Interviewer: What surface of the target does the binder cover?

Designer: A mostly helical face, where leucines and phenylalanines lie among charged side chains. The target is a type IV restriction endonuclease Mrr domain-containing protein from Nitrospirota, possibly just one domain of it. The structures are predictions, and every binding verdict is computed from them rather than measured.

Interviewer: The target sequence is MNALGFIRKLCTRFHALVRELRLRSENRPPFDVEDEHDVRDMVRALLCLEFEDLSMEEWTPPYAGSASRTDFFLKQERIVIVVKKTRQGLGAKEIADQVAIDFQRYSIHPNCHMLLCFIYDPEGRVVNPRRLEANLARESAGRTVEVLIAPK

The starting binder, a 66-residue minibinder, is MSFSDLTKEELIELFESAAEAGENPGFSPQELALGMAFIEIFGDASFNARRLARALRLIYRRFLSR

Structure prediction before any mutation:
Amino acid sequence: MNALGFIRKLCTRFHALVRELRLRSENRPPFDVEDEHDVRDMVRALLCLEFEDLSMEEWTPPYAGSASRTDFFLKQERIVIVVKKTRQGLGAKEIADQVAIDFQRYSIHPNCHMLLCFIYDPEGRVVNPRRLEANLARESAGRTVEVLIAPK
Amino acid sequence: MSFSDLTKEELIELFESAAEAGENPGFSPQELALGMAFIEIFGDASFNARRLARALRLIYRRFLSR
């Protein structure tokens, strides 16, 4: 399986894994993925199934302000992976605005050819995720944006 | 022992045997549960046992060791 195929599988199966871990964990401490930081840390660990540390680096986009959001850059594949999680007050519209900002920020990345945005939506706050994926996907100036919303 | 030489089926048997015995050569009960979930969810993906063990340790340290 190529790198992009693995990343897509990681994103689409992410919630199933979280559910299984919650069901199988003992009560010390309870397993939970509650916020975007938790999603990011879990994605980081899952990427180690396929990628060595030497092929992956963390990157903070310029102009992100004081918030220390770390994204993943796969150097060999030239893919940036951005992680987001829906919550109360952060649904389809807010996600779309954030993806547009990310695309602009990563347009100046020296070696990025693809931006892959994983949106973890465990509560189904995005009503029509396939439409939102299609609306946000683009290919322009030799760069590609792919959005994966999961679960569906 | 190197997990990288095991087939998927041998790795599943190793984790199940360790879970039944209440022992794990370097794995806690929570890490075994993670390993079983990984195999169940990603068992059709190409990875080796060393990478699985590393991923399990990262998740355990971040989410379960507190």
């Amino acid at each position: 399986m190529n790198a992009l195929g693995f990343i897509r599988k990681l994103c689409t199966r992410f919630h199933a894994l979280v559910r299984e871990l919650r069901l199988r964990s003992e009560n010390r401490p309870p397993f939970d993925v509650e916020d975007e930081h938790d999603v990011r840390d879990m994605v980081r660990a899952l990427l180690c199934l396929e990628f060595e540390d030497l092929s992956m680096e963390e990157w903070t986009p310029p102009y992100a302000g004081s918030a220390s959001r770390t994204d993943f850059f796969l150097k060999q594949e030239r893919i940036v992976i951005v992680v987001k999680k829906t919550r109360q007050g952060l649904g389809a519209k807010e996600i779309a605005d954030q993806v547009a900002i990310d695309f602009q920020r990563y347009s100046i990345h020296p070696n990025c050819h693809m931006l892959l945005c994983f949106i973890y939506d465990p509560e189904g706050r995005v009503v029509n995720p396939r439409r939102l994926e299609a609306n946000l996907a683009r290919e322009s100036a030799g760069r590609t944006v792919e959005v994966l919303i999961a679960p569906k | 022992m190197s997990f990288s030489d095991l087939t998927k089926e041998e790795l599943i048997e190793l984790f199940e045997s360790a879970a039944e015995a209440g022992e794990n050569p370097g794995f806690s009960p929570q890490e075994l549960a993670l390993g079983m979930a990984f195999i169940e969810i990603f068992g059709d993906a190409s990875f080796n046992a060393r990478r699985l063990a590393r991923a399990l340790r990262l998740i355990y340290r971040r989410f379960l060791s507190r």

That is our first reference, the design each variant is compared with. What about mutating binder leucine 64 to phenylalanine?

Designer: Leu64, in helix 3, rests on target Phe31. The mutation is predicted to strengthen binding and enters the reference. The ring keeps Phe31 and also reaches target Ser25, so it probably covers this patch more fully.

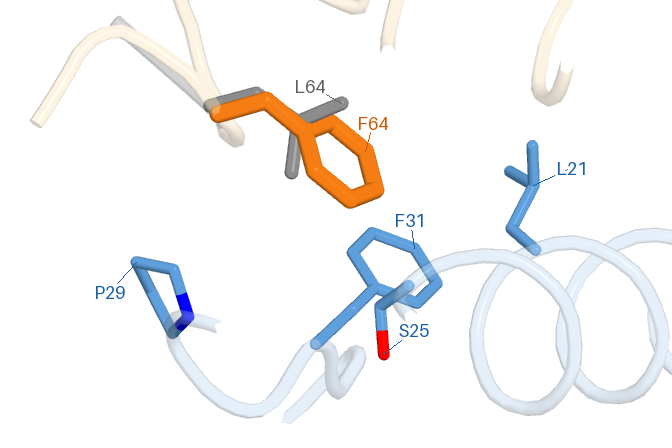
Leucine 64 to phenylalanine near target Ser25 and Phe31, with the old side chain gray, the new one orange and target residues blue. In every panel, a dashed line is a polar contact in that particular model; a bond that most other predictions lack is treated as absent in the text.

Interviewer: And phenylalanine 64 to tyrosine?

Designer: Phe64 touches target Ser25 and Phe31. Predicted binding is about the same, so phenylalanine stays. Tyrosine holds Phe31 but loses Ser25, suggesting that the ring matters and the hydroxyl adds little.

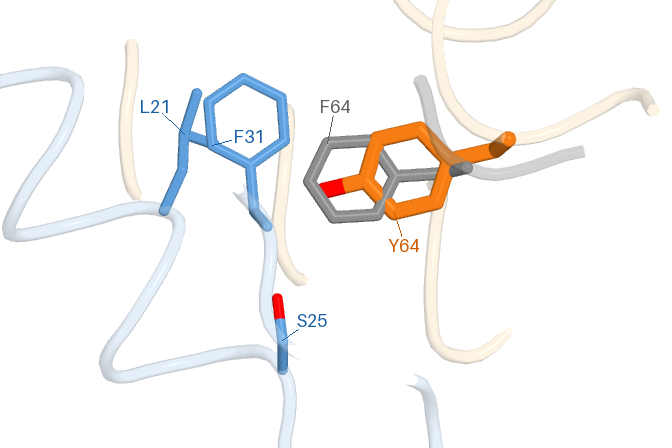
Phenylalanine 64 to tyrosine, with target Leu21, Ser25 and Phe31.

Interviewer: What happens with phenylalanine 47 to proline?

Designer: Phe47 lies in the loop between helices 2 and 3, against target Leu49. Proline is expected to reduce affinity sharply and is dropped. No reliable bound arrangement emerges. Proline may both uncover the leucine and constrain the loop unfavorably.

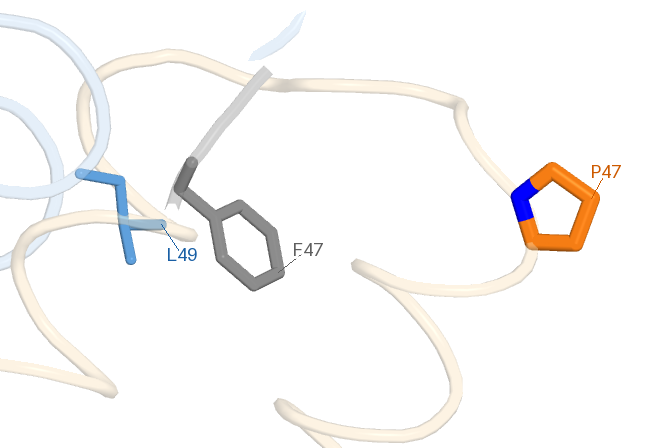
Phenylalanine 47 to proline, overlaid on the earlier pose beside target Leu49.

Interviewer: How about methionine 36 to tyrosine with arginine 51 to histidine?

Designer: Met36, in helix 2, grazes target Arg24. Arg51, in helix 3, contacts target Leu49, hydrogen-bonds to the Glu50 backbone and forms a salt bridge with Glu52. The pair comes out behind in the prediction and is discarded. Tyr36 leans on Arg24, while His51 hydrogen-bonds to Glu52 and the Leu49 backbone. Losing the salt bridge could hurt, but neither mutation is isolated.

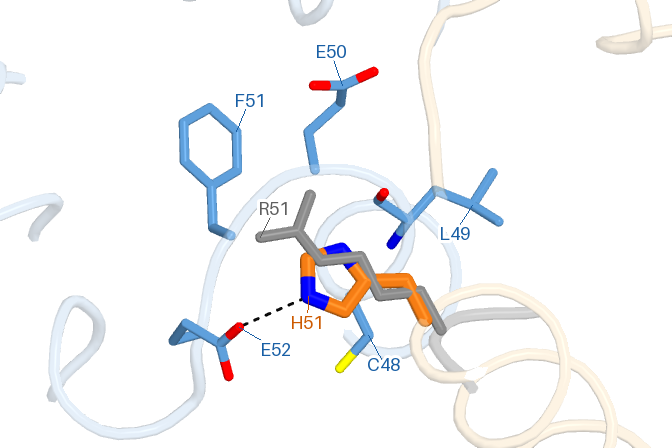
Arginine 51 to histidine, with target Leu49, Glu50 and Glu52.

Interviewer: Leucine 34 to valine, together with isoleucine 59 to tryptophan?

Designer: Leu34 in helix 2 meets target Leu21, and Ile59 in helix 3 meets target Met42 and Ala45. This is predicted to weaken binding greatly, so the reference stands. The complex is too uncertain to interpret, though valine may fall short or tryptophan may crowd its site.

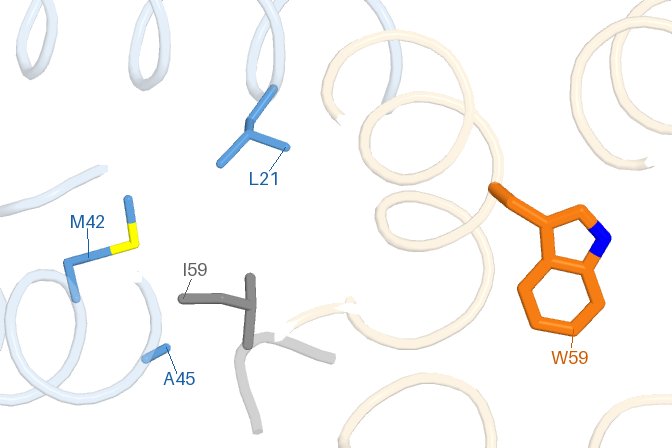
Isoleucine 59 to tryptophan, overlaid on the earlier pose with target Met42 and Ala45.

Interviewer: What of glutamine 30 to glutamate and isoleucine 41 to threonine?

Designer: Both are in helix 2. Gln30 has no consistent partner, while Ile41 lies against target Arg13, Ala16, Leu17 and Glu20, with a backbone hydrogen bond to Arg13. The variant comes out far behind in the prediction, with no dependable placement, and is set aside. A hydroxyl in that nonpolar contact is a plausible cause.

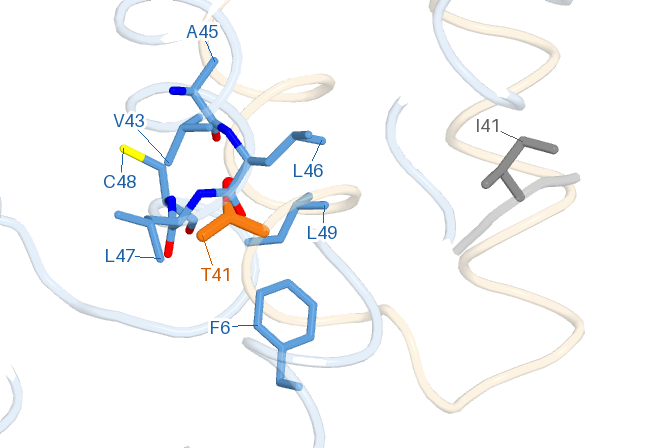
Isoleucine 41 to threonine, overlaid on the earlier pose with target Phe6, Leu46 and Leu49.

Interviewer: Take alanine 45 to aspartate, phenylalanine 47 to leucine, alanine 55 to arginine and arginine 66 to phenylalanine.

Designer: Loop residue Ala45 touches target Phe6. Phe47 and helix 3's Ala55 touch target Leu49, and terminal Arg66 makes no lasting contact. Together the mutations are expected to reduce affinity severely, and none is kept. There is no trustworthy complex to inspect, but placing charges against hydrophobic residues could be costly.

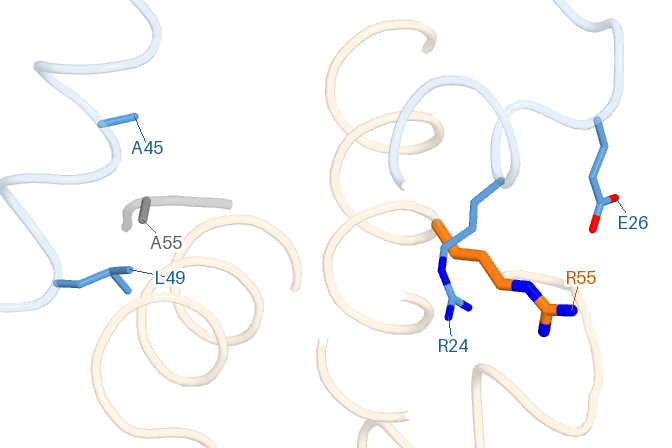
Alanine 55 to arginine, overlaid on the earlier pose with target Ala45 and Leu49.

Interviewer: And glycine 22 to alanine, methionine 36 to aspartate, alanine 49 to arginine and phenylalanine 64 to leucine?

Designer: Binder Gly22, in a loop, and Ala49, in helix 3, have no regular partners. Met36 brushes target Arg24, and Phe64 covers target Ser25 and Phe31. The set is predicted to weaken binding drastically and is dropped. Its placement is unresolved. Restoring leucine undoes the first gain, but the starting design docks with Leu64, so the other mutations probably contribute.

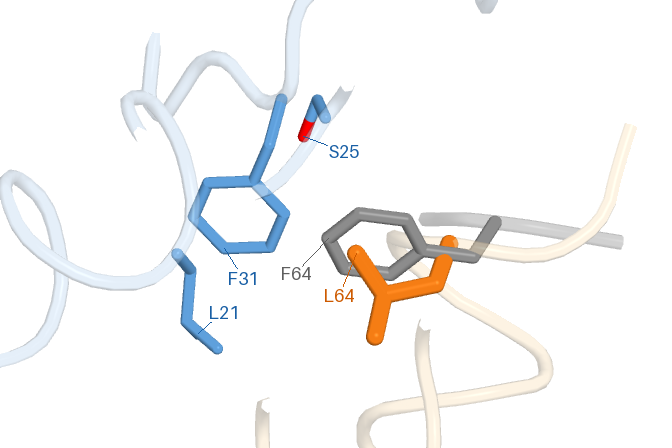
Phenylalanine 64 to leucine, with target Leu21, Ser25 and Phe31.

Interviewer: What does phenylalanine 38 to asparagine do?

Designer: Phe38, in helix 2, sits against target Leu17 and Leu49. Asparagine comes out far behind in the prediction, so phenylalanine remains. No convincing complex forms, likely because a polar amide gives up water among those leucines without finding hydrogen-bond partners.

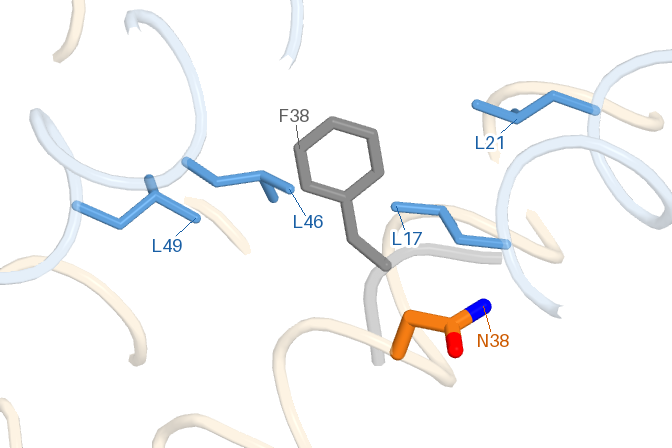
Phenylalanine 38 to asparagine among target Leu17, Leu21, Leu46 and Leu49.

Interviewer: Consider alanine 45 to leucine with serine 46 to proline.

Designer: In the loop, Ala45 contacts target Phe6 and Ser46 skims target Glu50. This pair is expected to enhance affinity and joins the reference. Leu45 reaches target Met1 and Phe6, and Pro46 also meets Phe6. Binder Arg51 gains a salt bridge to target Glu50, while binder Asp44 loses one to target Lys9. Broader hydrophobic coverage and a stiffer loop could both help.

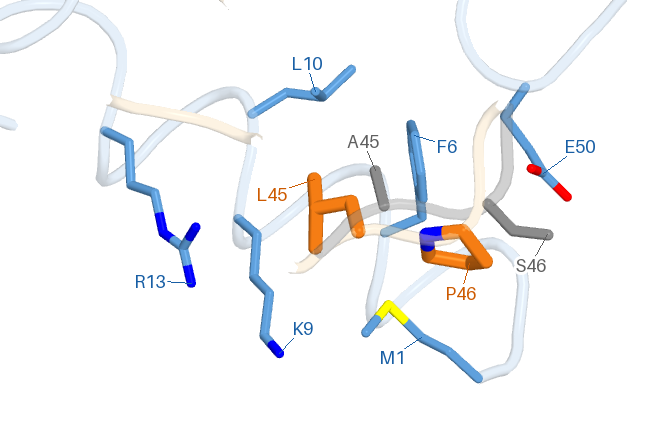
Alanine 45 to leucine and serine 46 to proline, with target Met1, Phe6 and Glu50.

Interviewer: How about glutamate 40 to methionine, isoleucine 41 to tryptophan, leucine 45 to isoleucine and arginine 51 to glycine?

Designer: Glu40, in helix 2, touches target Glu20, and Ile41 spans target Arg13, Ala16, Leu17 and Glu20. Leu45 covers target Met1 and Phe6, while Arg51 pairs with target Glu50 and Glu52. The combination is predicted to weaken binding greatly and is left out. Without a credible complex, I can only suspect tryptophan's bulk or glycine's loss of salt bridges and helix stability.

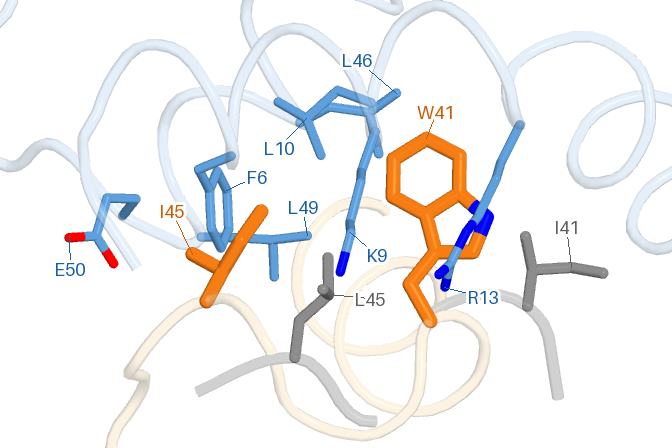
Isoleucine 41 to tryptophan and leucine 45 to isoleucine, overlaid on the earlier pose with target Phe6, Leu10 and Arg13.

Interviewer: What about alanine 33 to valine, phenylalanine 42 to leucine, phenylalanine 47 to lysine and alanine 55 to glycine?

Designer: In helix 2, Ala33 just reaches target Arg24, and Phe42 nestles among target Leu10, Arg13, Leu17 and Leu46. Phe47 and Ala55 contact target Leu49. These mutations are expected to reduce affinity steeply, so none carries forward. The docking is uncertain, but thinning the hydrophobic cover in several places could explain it.

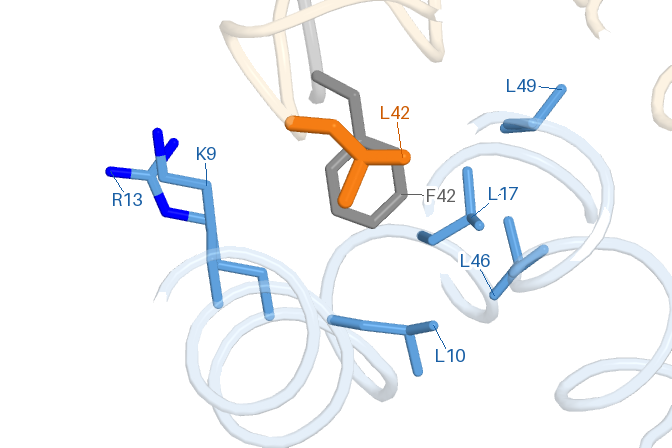
Phenylalanine 42 to leucine, with target Leu10, Arg13, Leu17 and Leu46.

Interviewer: Take glutamate 40 to aspartate, arginine 51 to histidine, arginine 54 to asparagine and leucine 58 to methionine.

Designer: Glu40 touches target Glu20, and Arg51 pairs with target Glu50 and Glu52. In helix 3, Arg54 hydrogen-bonds to the backbone of target Cys48 and Phe51, and Leu58 contacts target Ala45 and Cys48. The prediction is essentially level, leaving the reference unchanged. His51 trades salt bridges for hydrogen bonds, and Asn54 hardly reaches Cys48. However, Asp40 pairs with target Arg24, despite nearby Glu20, and Met58 adds target Arg44. Gains and losses may cancel.

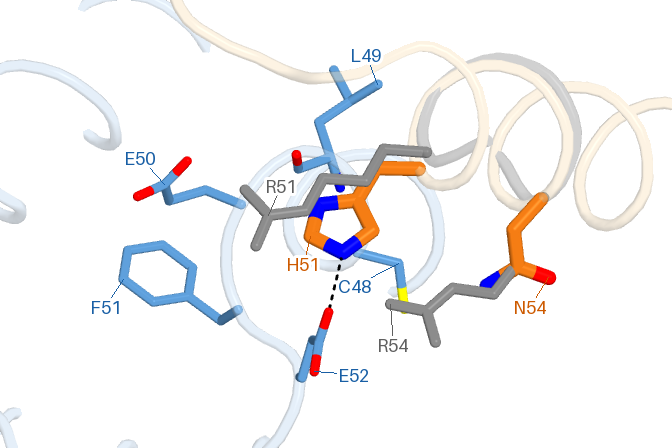
Arginine 51 to histidine and arginine 54 to asparagine, with target Cys48, Glu50 and Glu52.

Interviewer: And phenylalanine 47 to proline, now beside Pro46?

Designer: Phe47 still rests on target Leu49. Proline again comes out far behind in the prediction and is discarded. The binder finds no clear placement, suggesting that the altered loop cannot compensate for losing the ring or constraining this position.

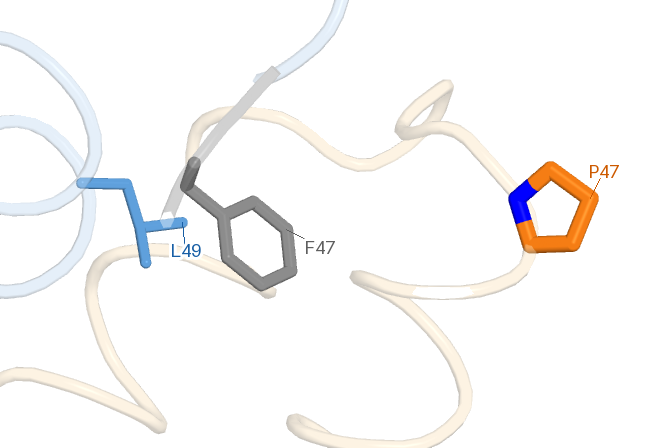
Phenylalanine 47 to proline, superimposed on the earlier pose near target Leu49.

Interviewer: What of proline 29 to glutamate, glutamate 40 to lysine, isoleucine 41 to valine and alanine 55 to serine?

Designer: Pro29, in helix 2, has no stable contact. Glu40 faces target Glu20, Ile41 spans target Arg13, Ala16, Leu17 and Glu20, and Ala55 touches target Leu49. The set is predicted to strengthen binding and becomes the reference. Lys40 forms a salt bridge with Glu20, Val41 keeps isoleucine's contacts, and Ser55 hydrogen-bonds to the backbone of target Ala45 and Leu49. These bonds may outweigh the like charges now adjacent: Glu29 by target Glu26, and Lys40 by target Arg24.

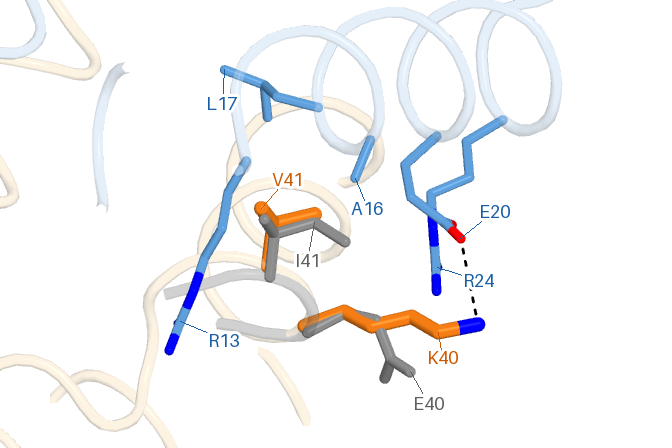
Isoleucine 41 to valine and glutamate 40 to lysine, with target Arg13, Leu17, Glu20 and Arg24.

Interviewer: How about alanine 21 to threonine, glutamine 30 to glutamate, methionine 36 to leucine and phenylalanine 38 to leucine?

Designer: Ala21, in helix 1, has no consistent target contact. Gln30 now hydrogen-bonds to target Asn27, Met36 leans on target Arg24, and Phe38 contacts target Leu46 and Leu49. The variant comes out ahead in the prediction, and all its mutations are kept. Thr21 stays unengaged, Glu30 loses the hydrogen bond, and Leu36 retains Arg24. Leu38 shifts to target Leu17 as binder Phe42 picks up Leu49. Repacking may help, though the contacts offer no clear explanation. Glu30's presence here points toward Thr41 as the earlier problem.

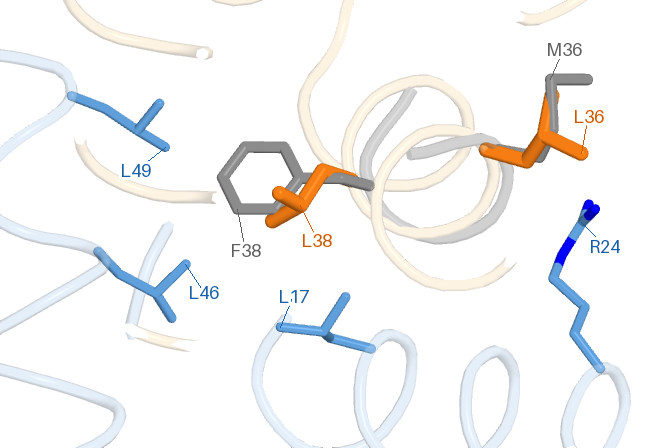
Phenylalanine 38 to leucine and methionine 36 to leucine, with target Leu17, Arg24, Leu46 and Leu49.

Interviewer: And glutamate 30 to glutamine, valine 41 to isoleucine, leucine 45 to alanine and serine 55 to alanine?

Designer: Glu30 grazes target Asn27, and Val41 spans target Arg13, Ala16, Leu17 and Glu20. Leu45 covers target Met1, Phe6 and Lys9, while Ser55 hydrogen-bonds to the target's Ala45 backbone. These reversions are expected to reduce affinity and are dropped. Gln30 regains its hydrogen bond and Ile41 matches valine's contacts, but binder Ala45 holds only Phe6, Pro46 loses Met1 and Phe6, and Ala55 lacks serine's bond. Those losses probably dominate.

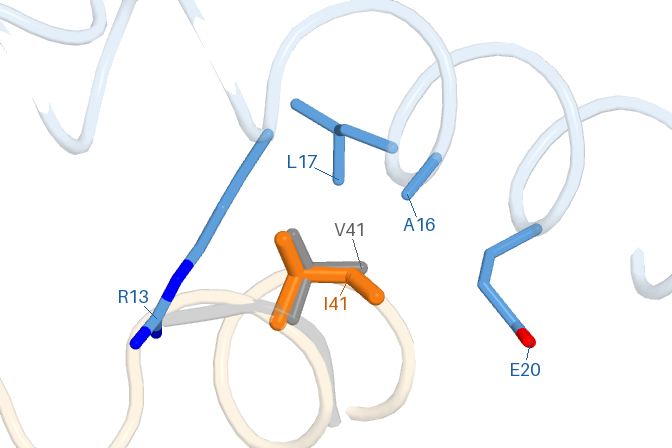
Valine 41 to isoleucine, with target Arg13, Ala16, Leu17 and Glu20.

Interviewer: Which design is best overall?

Designer: The one from round sixteen, which comes out far ahead of the start in the prediction, with a confidently modelled interface. Its sequence is MSFSDLTKEELIELFESAAETGENPGFSEEELALGLALIKVFGDLPFNARRLARSLRLIYRRFFSR

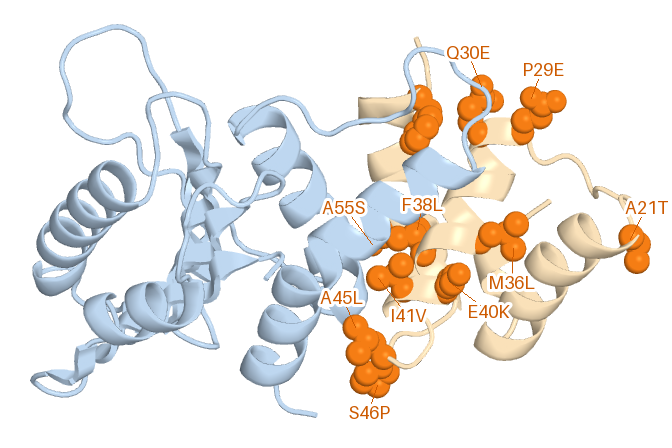
The final complex, with the target pale blue, the binder pale orange and side chains that differ from the start as orange spheres.

Interviewer: So what does this target want from a binder?

Designer: The predictions favor hydrophobic cover over target Leu10, Leu17, Leu21, Leu46 and Leu49, supplied by binder Leu34, leucine or phenylalanine at 38, valine or isoleucine at 41, Phe42 and Phe47. They also favor Leu45 and Pro46 over target Met1 and Phe6, and an aromatic ring at 64 against target Phe31.

Around that core, the favored design pairs binder Lys40 with target Glu20, Asp44 with Arg13, Arg51 with Glu50 and Glu52, and Arg62 with Asp38 and Asp41. Its small Ser55 bonds to the target backbone. None of these polar contributions is isolated.

The clearest things to avoid are asparagine at 38 and proline at 47. On weaker evidence from combined mutations, the predictions also disfavor threonine or tryptophan at 41, tryptophan at 59, and charges at 45, 47 or 55.